# Substitutions in a minibinder against a mannitol-specific enzyme IIA

The target is the mannitol-specific phosphotransferase enzyme IIA component of Lacticaseibacillus paracasei.

Target sequence: MKGLDVKTIKLGQEAKTKEEAIRQAGQLLVDNGNVEPAYIDSMLDRNRDVSVYMGNFIAIPHGTEAGMKYIKSTAISIVQYPWGVDWSDDPADENLVTVVFGIAGLNGEHLKLLSQIALYCSDVENVQKLADAQTPEEIVNLLKEVE

Starting minibinder sequence: QEFLTENVRSLLEIMSRLIKIFLHDDDDDDDDDDIEELRKLFIDKAKKNGVDEEYVVEVIRGAVREYKALLERRR

Computed backbone of the complex, before any changes:
């Protein structure tokens, strides 16, 4: 999986809102030099346009097409939320998220990354392995097997 | 049709949500290639879980309808 790096993985984090979780995931990409700070605003815009909640306790924040100019290199951030983050838009929903993937893809590469993550996480046992990981290296090892 | 395993239900939900994202990202008239690639990606996994291809096609069609309804509500 392209752009996977332990430097952009954080375990045991908390966020009070999905917007805070998006900012945390985006800030890892900023701090690592993969994106400009304005990319975070684009990630927030994307979630408002079409929810980035994917089911199976994951969300895949990424920027809009207009925000692609803020991407310097292809990268993934991963933030583990043991206490969960509420991603519901409707009170009748119960959209709980325990793993957040911040995605930046140069030249349309984000579509392949989104698909690889979605396919891996379609098996809920795989999401559980990510949510139970004790080190960033463990997460990298789990995801290295994804084509 | 009556009782799908939890994994099958999750797979189909994820596929539906990803299709809506792909449709939204690709504002062009030429988004058919991205949708076809996504269909190919998930059909093999669905078949491995005992879901026939016709049902996968119906989930894709449903996702397209939901995306179009989303656009109408935003106007």
């Amino acid at each position: 999986m392209k752009g996977l790096d332990v430097k952009t993985i954080k375990l045991g984090q908390e966020a009070k809102t999905k917007e805070e979780a998006i900012r945390q995931a985006g800030q890892l990409l900023v701090d690592n030099g993969n994106v400009e700070p304005a990319y975070i605003d684009s990630m927030l815009d994307r979630n408002r346009d079409v929810s980035v909640y994917m089911g199976n306790f994951i969300a895949i924040p990424h920027g809009t097409e207009a925000g692609m100019k803020y991407i310097k290199s292809t990268a993934i951030s991963i933030v583990q939320y043991p206490w969960g983050v509420d991603w519901s838009d409707d009170p009748a929903d119960e959209n709980l998220v325990t793993v957040v993937f911040g995605i930046a893809g140069l030249n349309g590469e984000h579509l392949k990354l989104l698909s690889q993550i979605a396919l891996y996480c379609s098996d809920v046992e795989n999401v559980q392995k990510l949510a139970d990981a004790q080190t960033p290296e463990e997460i990298v090892n789990l995801l290295k097997e994804v084509e | 049709q009556e009782f799908l395993t939890e994994n099958v239900r999750s797979l189909l939900e994820i596929m539906s949500r990803l299709i809506k994202i792909f449709l939204h990202d690709d504002d062009d008239d030429d988004d058919d290639d991205d949708i076809e690639e996504l269909r190919k990606l998930f059909i093999d996994k669905a078949k491995k879980n005992g879901v026939d291809e016709e049902y996968v096609v119906e989930v894709i069609r449903g996702a397209v309808r939901e995306y179009k309804a989303l656009l109408e509500r935003r106007r």

All structures and binding effects described here are computed, and none has been measured.

## Ser10Phe, Leu11Phe and Arg17Lys

Predicted affinity is much lower with Ser10Phe, Leu11Phe and Arg17Lys in the binder's first helix. Originally, Ser10 hydrogen-bonds to target Asn56, Leu11 rests against target Ser122, and Arg17 lies along target Tyr53 and Met54. The mutant cannot be placed reliably, possibly because two aromatic rings crowd the interface.

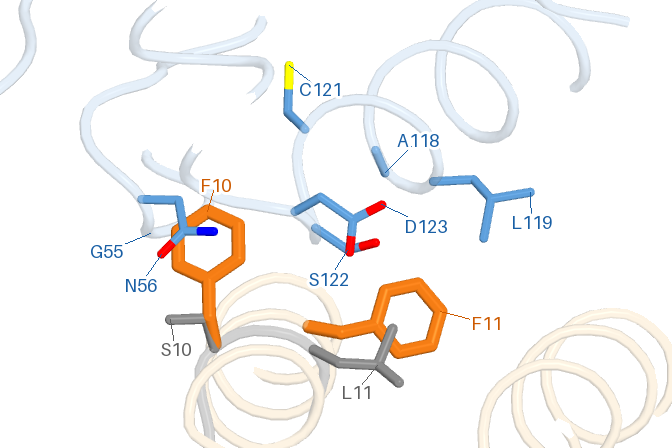
Ser10Phe and Leu11Phe overlaid on the parent pose near target Asn56 and Ser122, with old side chains gray, new ones orange and target residues blue. Throughout, dashed lines are the polar contacts of just the one model drawn; the text counts only contacts that most of the models share.

## Arg17Met, Lys45Phe and Arg74Lys

Together, Arg17Met, Lys45Phe and Arg74Lys are predicted to destabilize the complex severely. No dependable model emerges, but methionine cannot reproduce arginine's side-chain hydrogen bonding near target Tyr53, and phenylalanine cannot keep the salt bridge from Lys45 to target Asp123.

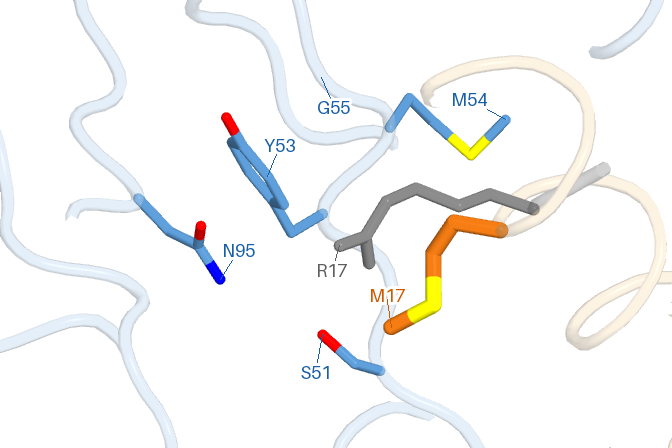
Arg17Met overlaid on the parent pose beside target Tyr53 and Met54.

## Ser10Arg and Phe42Asn

The Ser10Arg, Phe42Asn mutant is a far poorer predicted binder, and its placement is uncertain. A long, charged side chain replaces the serine beside target Asn56, while the binder's second helix gives up a ring that covers target Leu119. Either could be responsible.

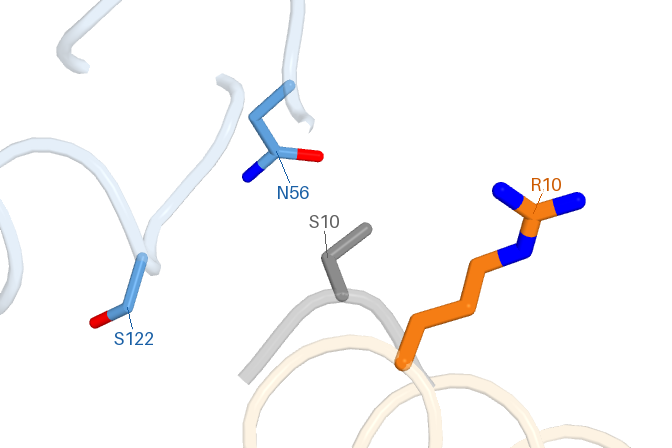
Ser10Arg overlaid on the parent pose near target Asn56 and Ser122.

## Leu18Trp and Ile21Tyr

Leu18Trp with Ile21Tyr is predicted to diminish binding greatly. In the parent sequence, Leu18 nestles among target Met54, Leu114 and Ser115, and Ile21 meets target Ile60 and His62. Large rings may not fit these sites, although no trustworthy structure confirms this.

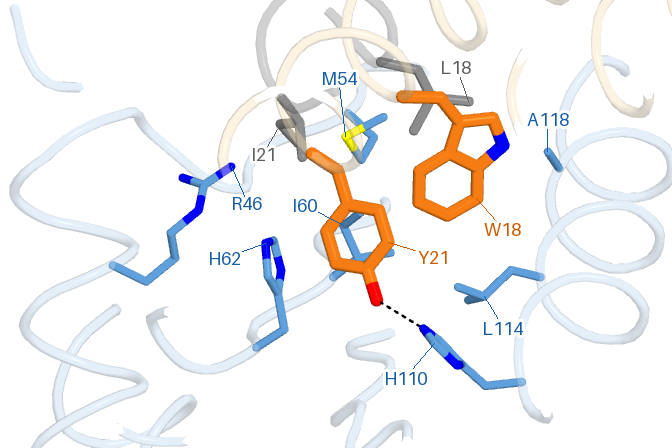
Leu18Trp and Ile21Tyr with target Met54, Ile60, His62 and Leu114.

## Leu11Met and Ile14Val

Leu11Met with Ile14Val is predicted to boost binding greatly, and this mutant becomes the parent sequence. Met11 retains the contact with target Ser122. Val14 keeps isoleucine's target partners, Met54, Asn56, Ala118 and Ser122, and adds Gly55.

Elsewhere, binder Leu18 gains target Ala118, while binder His24 reaches target Arg46 and trades packing against target Asp49 for a hydrogen bond. Binder Arg17 loses its hydrogen bond to the target Tyr53 backbone, and binder Ile21 loses target His62. The smaller valine may let the helix settle more snugly, but neither substitution is tested alone.

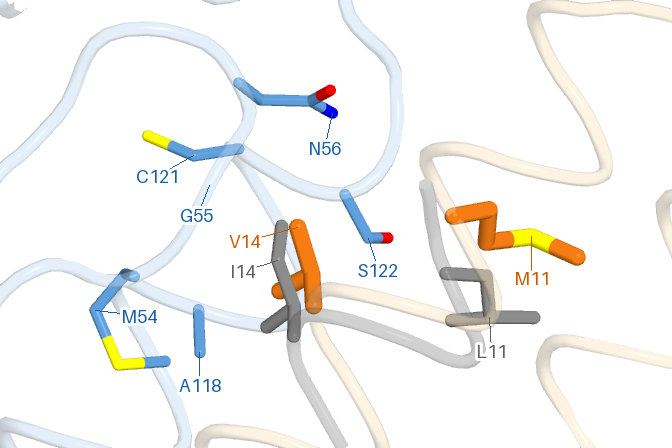
Leu11Met and Ile14Val with target Met54, Gly55, Ala118 and Ser122.

## Val14Ala, Arg17Glu and Arg74Lys

Combining Val14Ala, Arg17Glu and Arg74Lys gives much lower predicted affinity and no well-defined complex. Alanine probably underfills the valine's site between target Met54 and Ser122, and glutamate reverses the charge beside target Tyr53. Lysine may also disturb the salt bridge and backbone hydrogen bond joining Arg74, in the binder's third helix, to target Asp49.

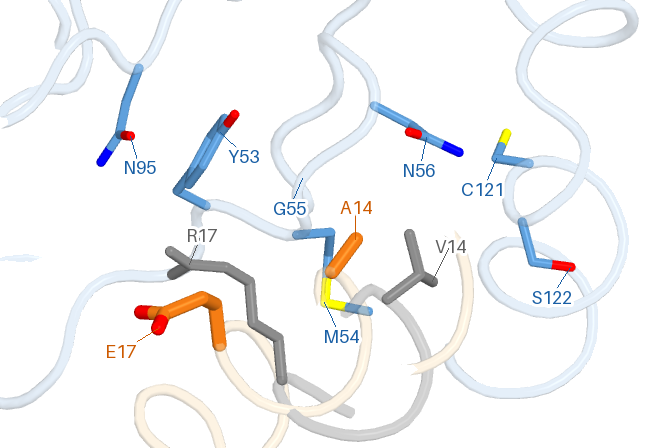
Val14Ala and Arg17Glu overlaid on the parent pose near target Tyr53, Met54 and Ser122.

## Ile21Tyr and Phe42Arg

A far poorer predicted binder results from Ile21Tyr and Phe42Arg. The original side chains make hydrophobic contacts with target Ile60 and Leu119, respectively. The mutant's binding mode is unresolved, but a bulky phenol and a charged group plausibly suit those surfaces less well.

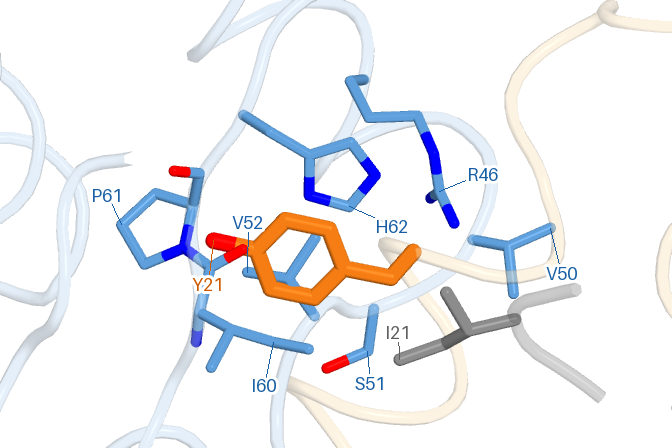
Ile21Tyr overlaid on the parent pose beside target Ile60 and His62.

## Ser10His, Val14Gln and Leu18Val

Ser10His, Val14Gln and Leu18Val are predicted to destabilize the complex markedly. His10 touches target Val124 in place of the hydrogen bond to target Asn56, and the shorter Val18 no longer reaches target Leu114 or Ser115. Gln14 loses target Gly55 but hydrogen-bonds to the target Ala118 backbone. Lost packing and burial of a polar amide may outweigh the new contacts.

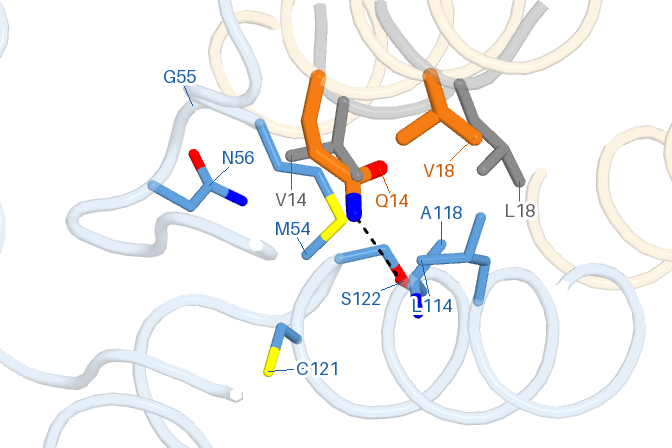
Val14Gln and Leu18Val with target Met54, Leu114 and Ala118.

## His24Tyr, Asp34Ala and Arg74Lys

With His24Tyr, Asp34Ala and Arg74Lys, predicted affinity is lower. Tyr24 preserves histidine's interactions with target Arg46, Asp49 and Val50, and Ala34 forfeits only a glancing contact with target Leu111. Lys74 keeps the backbone hydrogen bond to target Asp49 but loses the salt bridge and packing, which is the most apparent explanation.

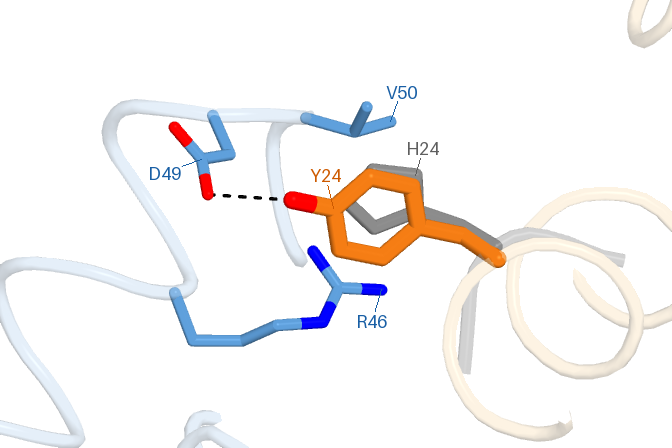
His24Tyr with target Arg46, Asp49 and Val50.

## Val14Asn and His24Glu

Val14Asn and His24Glu are predicted to diminish binding sharply, leaving no reliable arrangement of the chains. Asparagine would bring a polar group against target Met54 and Ala118, and glutamate could repel target Asp49, the histidine's hydrogen-bond partner.

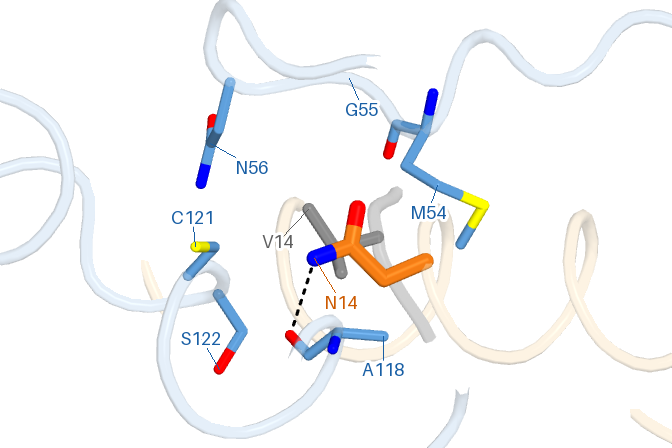
Val14Asn with target Met54, Asn56 and Ala118.

## Asn7Arg, Arg17Asn and Asn49Glu

Predicted affinity is essentially unchanged by Asn7Arg, Arg17Asn and Asn49Glu, and the parent sequence is retained. Where binder Asn7 and Asn49 only graze the target, Arg7 forms a salt bridge with target Asp123 and Glu49 puts a like charge near it. Asn17 loses target Tyr53 but stays against target Met54 and hydrogen-bonds to its backbone. Binder Arg74 loses its hydrogen bond to the target Asp49 backbone. These gains and losses may cancel.

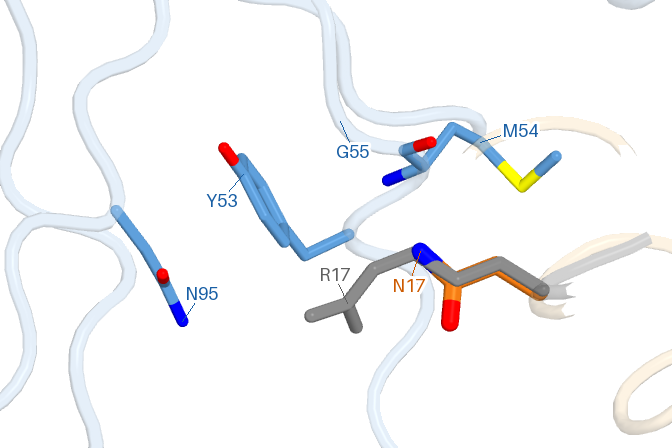
Arg17Asn with target Tyr53 and Met54.

## Met11His, Arg17Val and Phe22Val

The mutant carrying Met11His, Arg17Val and Phe22Val is a much poorer predicted binder. His11 adds a hydrogen bond to target Ser122, but Val17 loses target Tyr53, and Val22 scarcely reaches target Leu111, which phenylalanine covers. Binder Leu18 also loses target Ser115, and binder Lys45 its salt bridge to target Asp123, suggesting a generally looser interface.

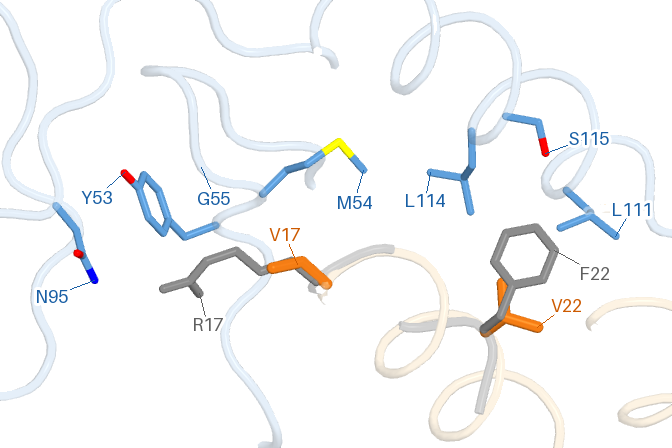
Arg17Val and Phe22Val with target Tyr53, Met54 and Leu111.

## Arg17Phe and Asp26Trp

Arg17Phe and Asp26Trp give much lower predicted affinity. Phe17 adds contacts with target Val52 and Ile60, and Trp26, in a binder loop, settles against target Leu111. However, binder Met11, Val14 and Leu18 lose target Ser122, Asn56 and Leu114, respectively. The rings may gain local contacts at the expense of the helix's overall fit.

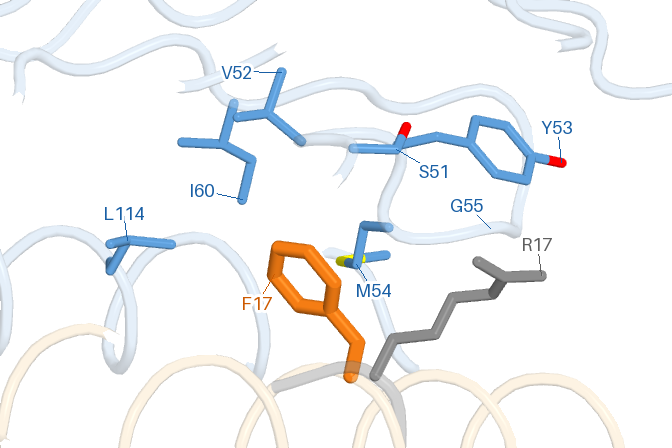
Arg17Phe with target Val52, Tyr53, Met54 and Ile60.

## Arg17Met and Leu38Gln

Pairing Arg17Met with Leu38Gln is predicted to destabilize the complex greatly. Arg17 lies against target Tyr53 and Met54, whereas Leu38 only brushes target Ser115. Without a credible mutant structure, the contacts do not explain the loss.

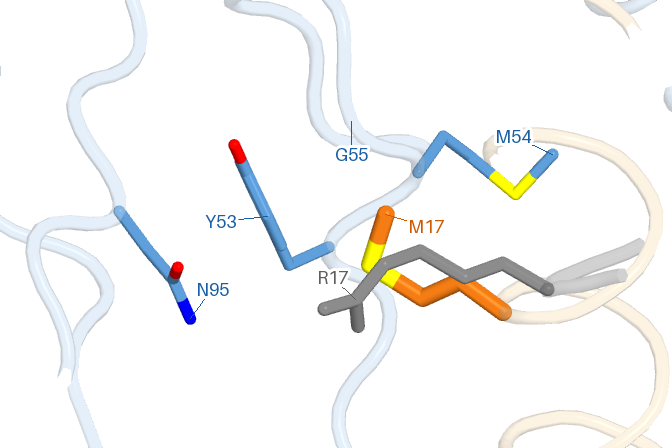
Arg17Met overlaid on the parent pose near target Tyr53 and Met54.

## Arg17Phe and Phe42Ile

Arg17Phe plus Phe42Ile yields a far poorer predicted binder with no settled orientation. The new ring may disturb the helix beside target Met54, and isoleucine may cover target Leu119 less well than phenylalanine does.

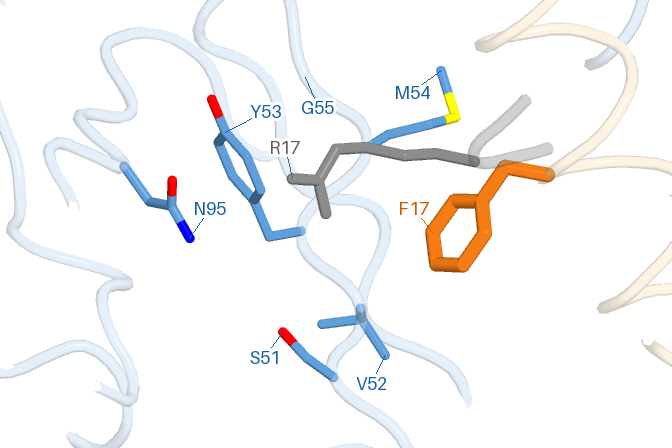
Arg17Phe with target Val52, Tyr53 and Met54.

## Asn7Lys, Ser10Gly and Met15Phe

Predicted affinity is higher with Asn7Lys, Ser10Gly and Met15Phe, and all three are kept. Lys7 turns a marginal contact with target Glu125 into a salt bridge. Gly10 gives up the hydrogen bond to target Asn56, while Phe15 lightly touches target Leu119 and Ser122, where methionine has no persistent contact. The charge pair is a plausible contributor, although its effect is not isolated.

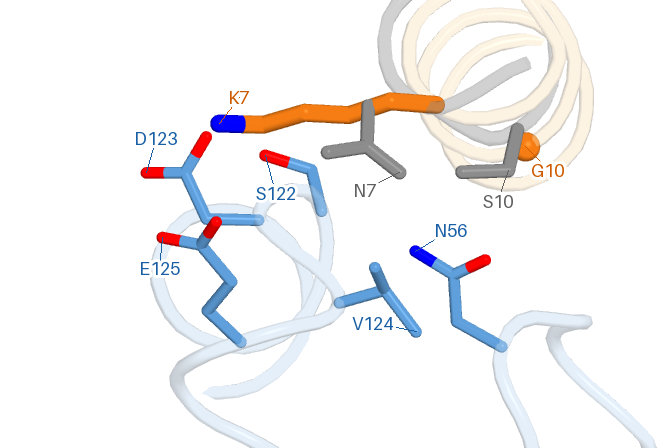
Asn7Lys and Ser10Gly with target Asn56 and Glu125.

## The design with Asn7Lys, Ser10Gly, Leu11Met, Ile14Val and Met15Phe

The best design overall carries these five substitutions. It is a far better predicted binder than the starting sequence, and its interface is modelled with confidence.

Final sequence: QEFLTEKVRGMLEVFSRLIKIFLHDDDDDDDDDDIEELRKLFIDKAKKNGVDEEYVVEVIRGAVREYKALLERRR

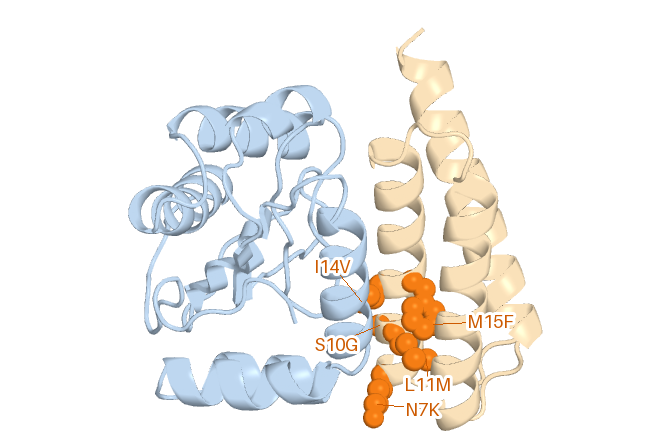
The final complex, with the target pale blue, the binder pale orange and the substituted side chains as orange spheres.

## What the predictions favor

Every mutant combines substitutions, so preferences at single positions are inferences. The predictions favor a first helix with closely fitting aliphatic side chains: Val14 against target Met54, Gly55 and Ala118, Leu18 reaching target Leu114, and Ile21 against target Ile60. Around these, binder Met11 meets target Ser122, and binder Phe22 covers target Leu111. Binder Leu41 and Phe42 cover target Leu119.

Complementary polar groups are favored at the margins, where binder Lys7, Asp25 and Arg74 pair with target Glu125, Arg46 and Asp49, respectively, and binder His24 also hydrogen-bonds to that aspartate. Arginine is the best-supported choice at binder position 17, with asparagine tolerated in one combination. Binder position 10 appears to need a small residue more than a hydrogen bond.

The predictions argue against bulky residues at binder positions 10, 18 and 21, alanine or polar amides at 14, and hydrophobic replacements at 17. Shortening binder Leu18 or Phe22, or replacing Phe42 or Arg74, also accompanies lower predicted affinity. An added hydrogen bond or aromatic contact does not appear to compensate for lost packing along the first helix.